The starting design was a nanobody set against the helices of a bacterial rubrerythrin diiron-binding domain-containing protein. All structures and outcomes described here are computed predictions, plausible but untested by experiment.

Target sequence: MDKTELVDIIKGCIAMEQTVASIYRIFMKLFPEEESFWEDLFNDEMDHHSWLTDARYIEFVDLLPSGDMLPSARHIEGSLKSAVTAIEQIKSRPVTFEEALMTALRFEKSMVEIFANELMANVFASGYESLSQRIAAAERLHLNKIEDMMIEKGFMQLS

Starting nanobody: QVQLVESGGGLVQPGGSLRLSCAASGFNFEDSLMNWVRQPPGKGLEWVSDIFLLTGIKTYVDSVEGRFTIIRDNDKKMVYLQMTSLKTEDTAVYYCAKDPPGRRRLGLAHEGQGTQVTVSS

Here is the predicted structure of the unmutated complex.
């Protein structure tokens, strides 16, 4: 993988964080009774965003193992286009709280898939825990928070 | 060092327009979330609008949506707030700020000196 493709992958990850954070900001406005729930998710995504922008280019390129396969720039671009489309849809038509939770769940799963990628985890292995693994773990906790809210509201059944 | 300099405030009549400017330096501008916040006379800070400078995604508080436009110029490292249809309740000192001023974090990490907007008959 050349350095240009790696830079595009990293920019795509930053853009995904910005886009998901923007979705949560919009939900804060749409659902004032649950504002703190969405605000906590927004603030966490802004922390992830800050970690990525602080680490952006300096260590990635030199740590990439030869022959490793990162998530393709095309896969990340597809996830990003889906998230941007969701913003446009939410702005044009009101969504219910259940639809908002389903949207959040969908994009948190996408974020877990991106950051839990085995090759991404190895890129940041300069300590005990890579940045990618740290973000993926945080996004898994978000899945639990969203599912718990869905259960609380009766949108989802315990199995 | 992060530096943010606001300008463009003034006295206008209701229904008038102003364009505020924020000149930024000392940080990676393109990767940032930039905000406009305001402080009405005798009141606390109110968030107005934000923009993610990489993606260009914007949000607004409901009271200004449709009247205010946040604008980026990444080449010049500028953020603007185009205000139209101004109301007396828009009277405030306006600040640009780097990073999110969410309700639980509404102590701004970085802000300028502000620019006064006065909307009066």

Numbering is sequential along each chain and follows no antibody scheme. The binder's Phe52 lay against target Gln18, Ala21, Ser22 and Met46, with binder Leu33, Leu54, Thr55 and Ile57 extending this patch. Binder Asp50 formed a salt bridge with target Arg25, as did binder Asp62 and Glu65 with target Lys29. Each round altered the working design, the best nanobody so far.

## Round 1: R103P and A109V

Binder Arg103 grazed target Glu39, while Ala109 had no stable contact. With R103P and A109V, predicted binding was essentially unchanged, and neither was kept. Pro103 rested on target Met28, perhaps offsetting lost packing between binder Pro100 and target Met46.

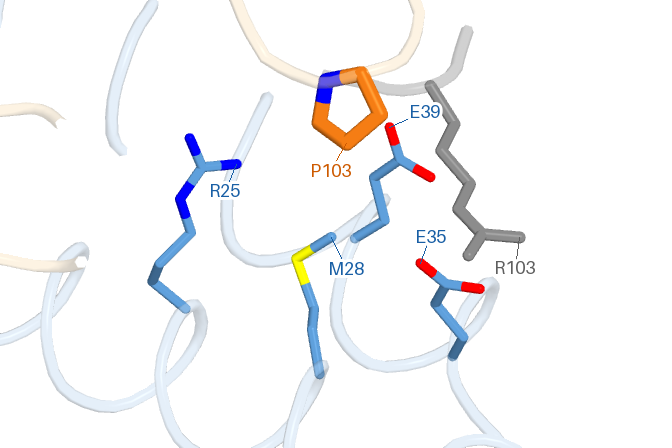
R103P near target Arg25, Met28, Glu35 and Glu39, with the old side chain gray, the new orange and target residues blue. Dashes in these pictures mark polar contacts in a single prediction; some don't hold up in repeat predictions, and the text doesn't count them.

## Round 2: F52R and R104Y

F52R replaced the ring lying against target Ala21 and Met46, and R104Y an arginine without a steady partner. The variant ranked far lower and could not be placed reliably. Burying a charge at position 52 may have been responsible, though the replacements were not separated.

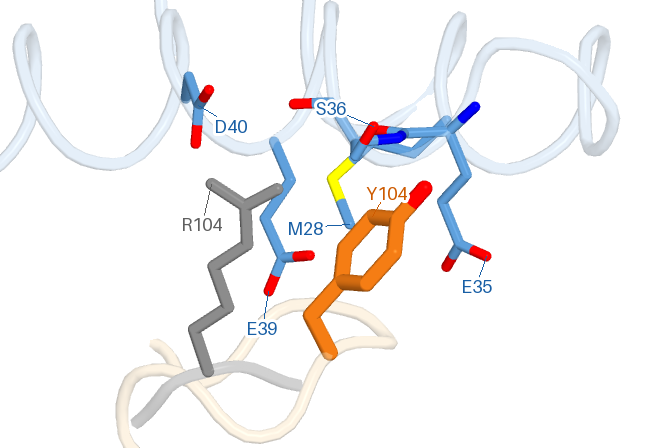
R104Y, overlaid on the earlier pose, near target Glu35, Ser36, Glu39 and Asp40.

## Round 3: F52N

F52N exchanged the same ring for a small amide. Predicted binding was greatly reduced. No dependable pose emerged, suggesting that this patch needed a nonpolar partner.

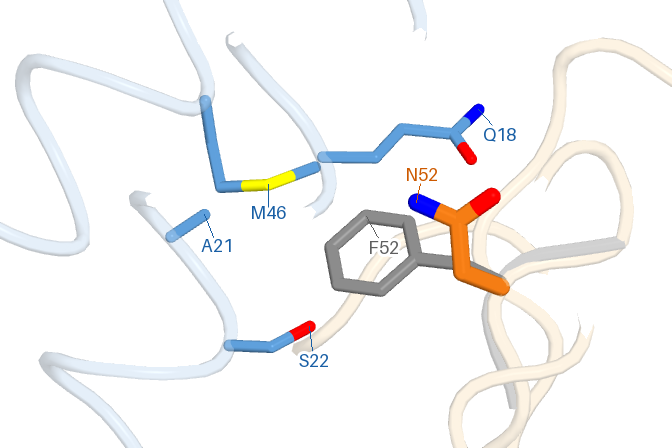
F52N, overlaid on the earlier pose, near target Gln18, Ala21, Ser22 and Met46.

## Round 4: D31L and P101G

Binder Asp31 touched target Thr53 and hydrogen-bonded through its backbone to His49; binder Pro101 brushed target Arg25. Together, D31L and P101G ranked higher and entered the working design.

Leu31 kept those contacts and added a backbone hydrogen bond to target Gln18. Binder Gly102 now bonded to target Asn43, and binder Arg104 paired with target Glu39. Glycine's flexibility may have let this loop settle, but neither replacement could be credited alone.

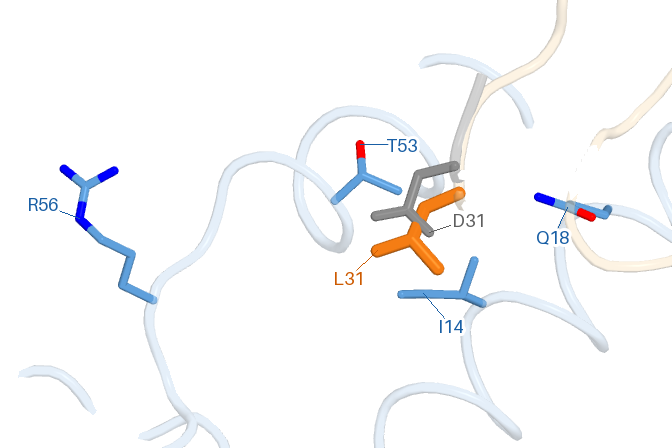
D31L near target Ile14, Gln18, Thr53 and Arg56.

## Round 5: L33W

L33W enlarged a side chain resting on target Met46, and the design ranked lower. Tryptophan reached target Gln18 and Ser22, but the nanobody shifted and its Phe52 left target Ala21 and Met46, probably through crowding.

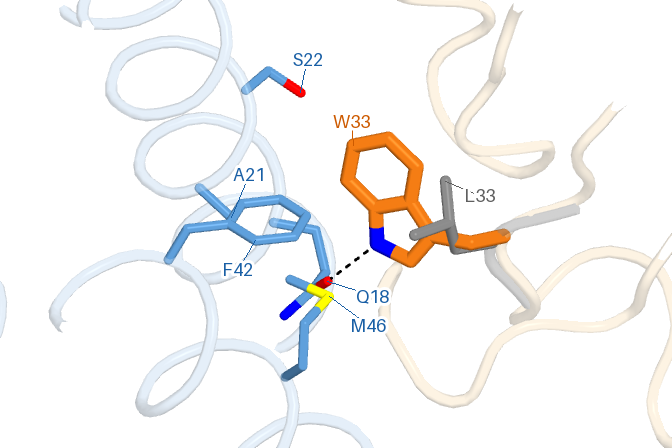
L33W near target Gln18, Ser22, Phe42 and Met46.

## Round 6: F52Y

F52Y added a hydroxyl to the ring contacting target Gln18, Ala21 and Met46. Predicted binding was sharply reduced. The Ala21 contact disappeared, as did backbone-mediated bonds from binder Thr55 to target Gln18 and binder Arg105 to target Asn43. The site may have had little room for a polar tip.

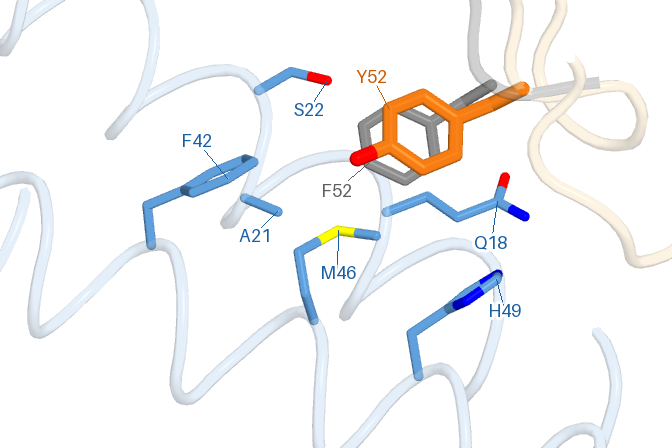
F52Y near target Gln18, Ala21, Met46 and His49.

## Round 7: F52W

F52W offered the same patch a larger ring system, which ranked lower. Tryptophan touched target His49 and hydrogen-bonded to Ser22, but the pose moved and binder Leu31 and Thr55 lost their backbone bonds to target Gln18. Its bulk apparently cost more than the new contacts repaid.

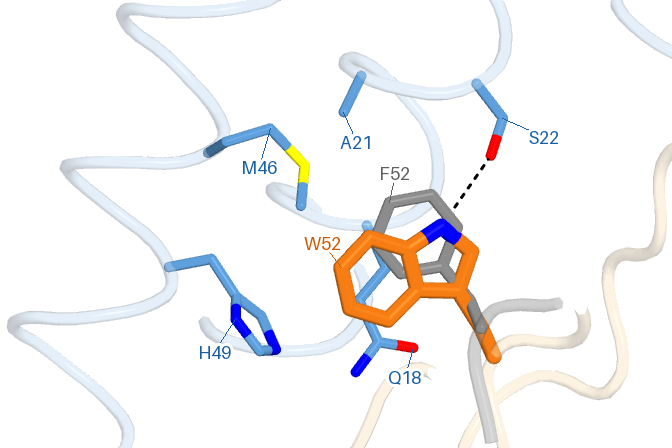
F52W near target Gln18, Ser22, Met46 and His49.

## Round 8: E30N

In the working design, binder Glu30 formed a salt bridge with target Lys11. After E30N, the nanobody ranked far lower. Asparagine found no lasting partner, probably because it lacked both charge and reach, and binder Arg104 lost its bridge to target Asp40.

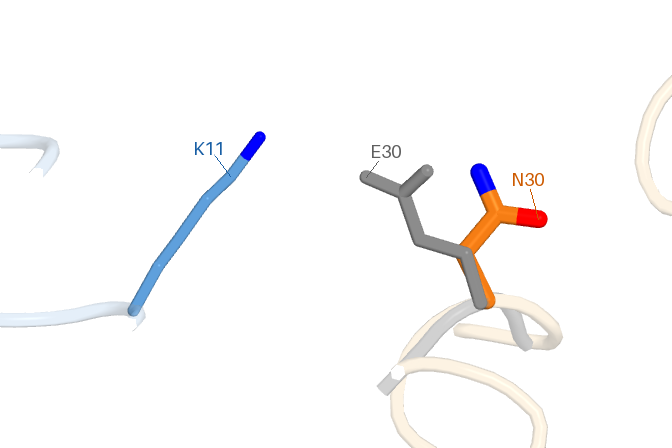
E30N near target Lys11.

## Round 9: G101L

Binder Gly101 only skimmed target Arg25, Phe42 and Asn43. G101L reduced predicted binding. Leucine merely grazed Arg25, while binder Gly102 and Arg103 lost backbone bonds to target Asn43 and Glu39, suggesting that the loop's fit depended on glycine's freedom.

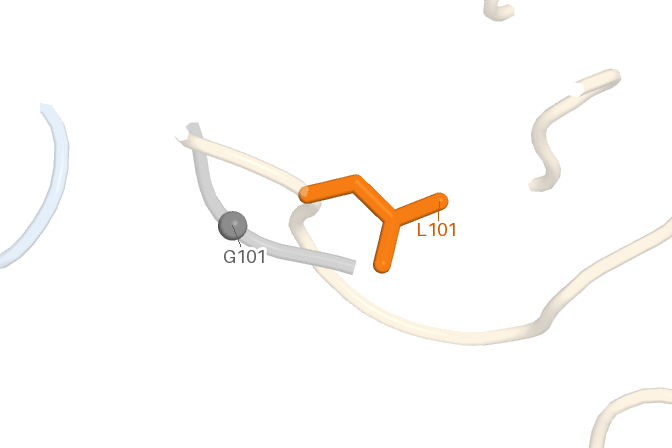
G101L, with the old binder overlaid on the new pose and no target residue near enough to draw.

## Round 10: S32T and R104N

Binder Ser32 lightly touched target Gln18 and His49, and binder Arg104 bridged target Glu39 and Asp40. The pair S32T and R104N ranked lower. Neither new residue held a contact, and the pose shifted. Losing the positive charge was a plausible cause, although threonine may have contributed.

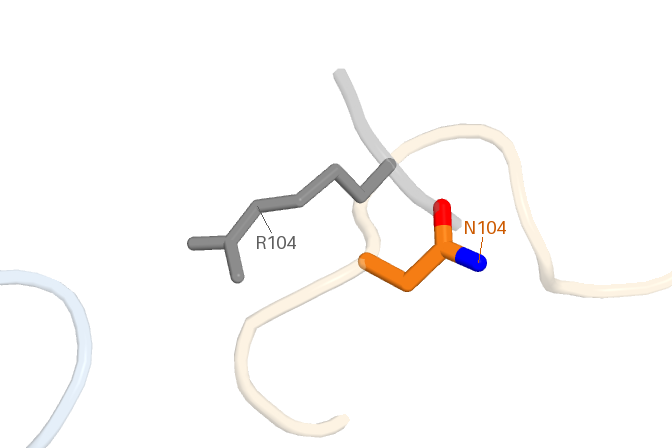
R104N, with the old binder overlaid on the new pose and no target residue near enough to draw.

## Round 11: F52L

F52L put a smaller, aliphatic group in place of the ring on target Gln18, Ala21 and Met46. Predicted binding was much reduced. With no reliable pose, hydrophobicity alone seemed insufficient in this working design.

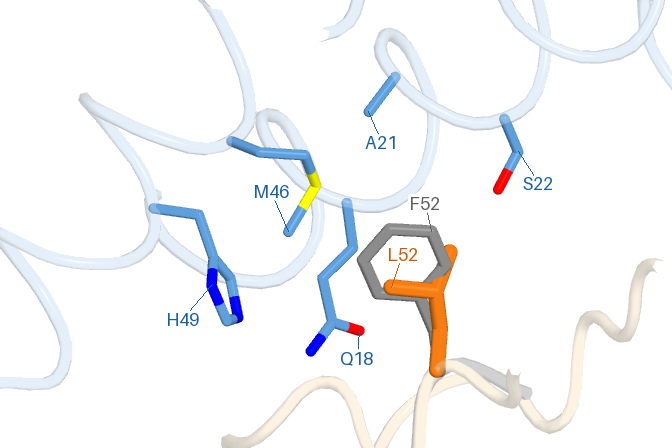
F52L near target Gln18, Ala21, Ser22 and Met46.

## Round 12: P100V

Binder Pro100 now made only glancing contact with target Phe42 and Met46. P100V improved predicted binding and was carried forward. Val100 formed a backbone hydrogen bond with target Arg25, possibly because removing proline's ring let the main chain reorient.

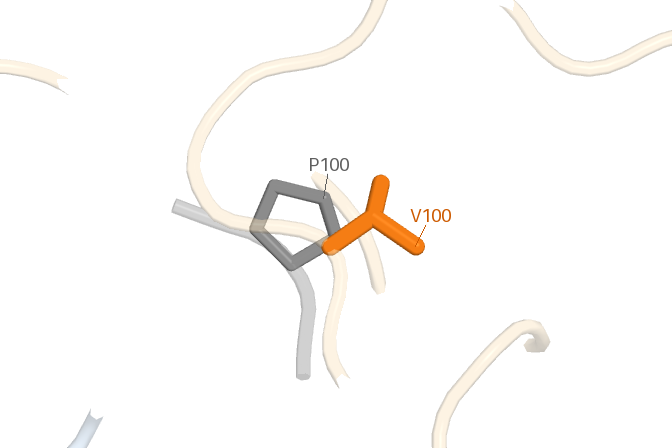
P100V, with no target residue near enough to draw.

## Round 13: G102K

G102K added a long, charged side chain where the binder's backbone bonded to target Asn43. The result ranked far lower. Lysine paired with target Asp47, but the Asn43 bond vanished and binder Arg103 released target Glu35 and Glu39. The new salt bridge seemingly came at the expense of the loop's fit.

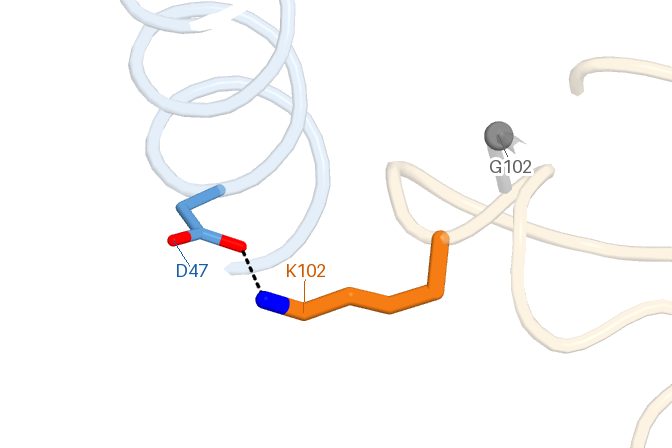
G102K near target Asp47, with the old binder overlaid on the new pose.

## Round 14: F52L

F52L again removed the ring contacting target Gln18, Ala21 and Met46, now with binder Val100 present. Predicted binding was about unchanged, and Phe52 stayed. Leucine lay against target Gln18 and Ser22, while contacts elsewhere were traded. The contrast with round 11 suggested that Val100 made the interface more tolerant.

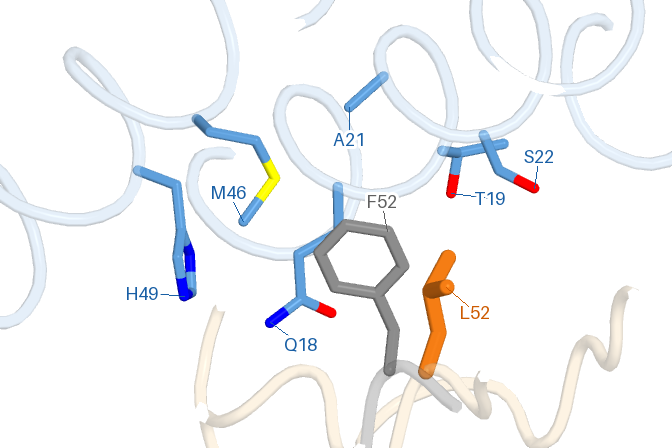
F52L near target Gln18, Thr19, Ser22 and Met46.

## Round 15: L33S

L33S shortened the side chain lying on target Met46. This variant ranked higher and became the working design. Serine scarcely reached target Met46 and His49, but binder Phe52 gained contact with target Ser22, and binder Leu54 with target Lys11 and Gln18. A small residue probably let its neighbours approach, whereas tryptophan had crowded them.

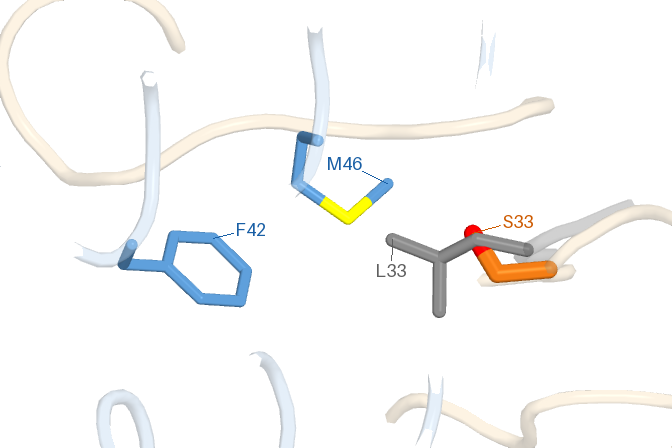
L33S near target Phe42 and Met46.

## Round 16: R104K

Binder Arg104 bonded to the backbone of target Ser36 and bridged Glu39 and Asp40. R104K left predicted binding roughly unchanged and was not adopted. Lysine kept the Asp40 bridge and still touched Ser36 and Glu39, suggesting that either long cation could serve.

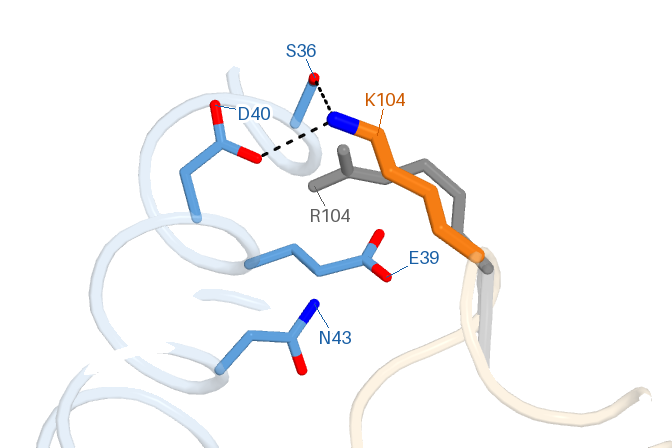
R104K near target Ser36, Glu39, Asp40 and Asn43.

## The final design and the target's preferences

The best design carried D31L, L33S, P100V and P101G, and ranked far higher than the start, with a confidently modelled interface.

Final nanobody: QVQLVESGGGLVQPGGSLRLSCAASGFNFELSSMNWVRQPPGKGLEWVSDIFLLTGIKTYVDSVEGRFTIIRDNDKKMVYLQMTSLKTEDTAVYYCAKDVGGRRRLGLAHEGQGTQVTVSS

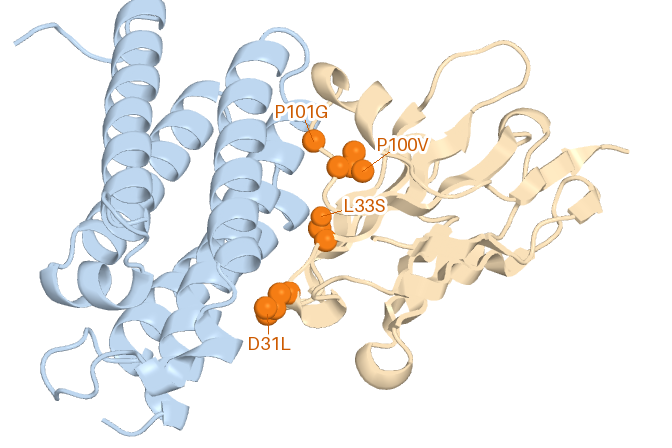
The final complex, with the target pale blue, the binder pale orange and side chains differing from the start as orange spheres.

The predictions favored phenylalanine at binder position 52, against target Gln18, Ala21, Ser22 and Met46, supported by binder Leu31, Leu54, Thr55, Ile57 and a small residue at 33. Polar or larger replacements at 52 ranked lower, and leucine was tolerated only alongside Val100.

Charges were complementary. Binder Asp50, Asp62 and Glu65, never varied, faced target Arg25 and Lys29, while binder arginines 103 to 105 met target Glu35, Glu39, Asp40 and Asp47. Glutamate was preferred to asparagine at binder position 30, although its salt bridge did not appear in every model.

The predictions also favored valine at binder position 100 and glycines at 101 and 102, in a loop whose backbone bonded to target Arg25, Glu39 and Asn43. They argued against bulk at 33, 101 or 102, even where a larger side chain made new contacts of its own.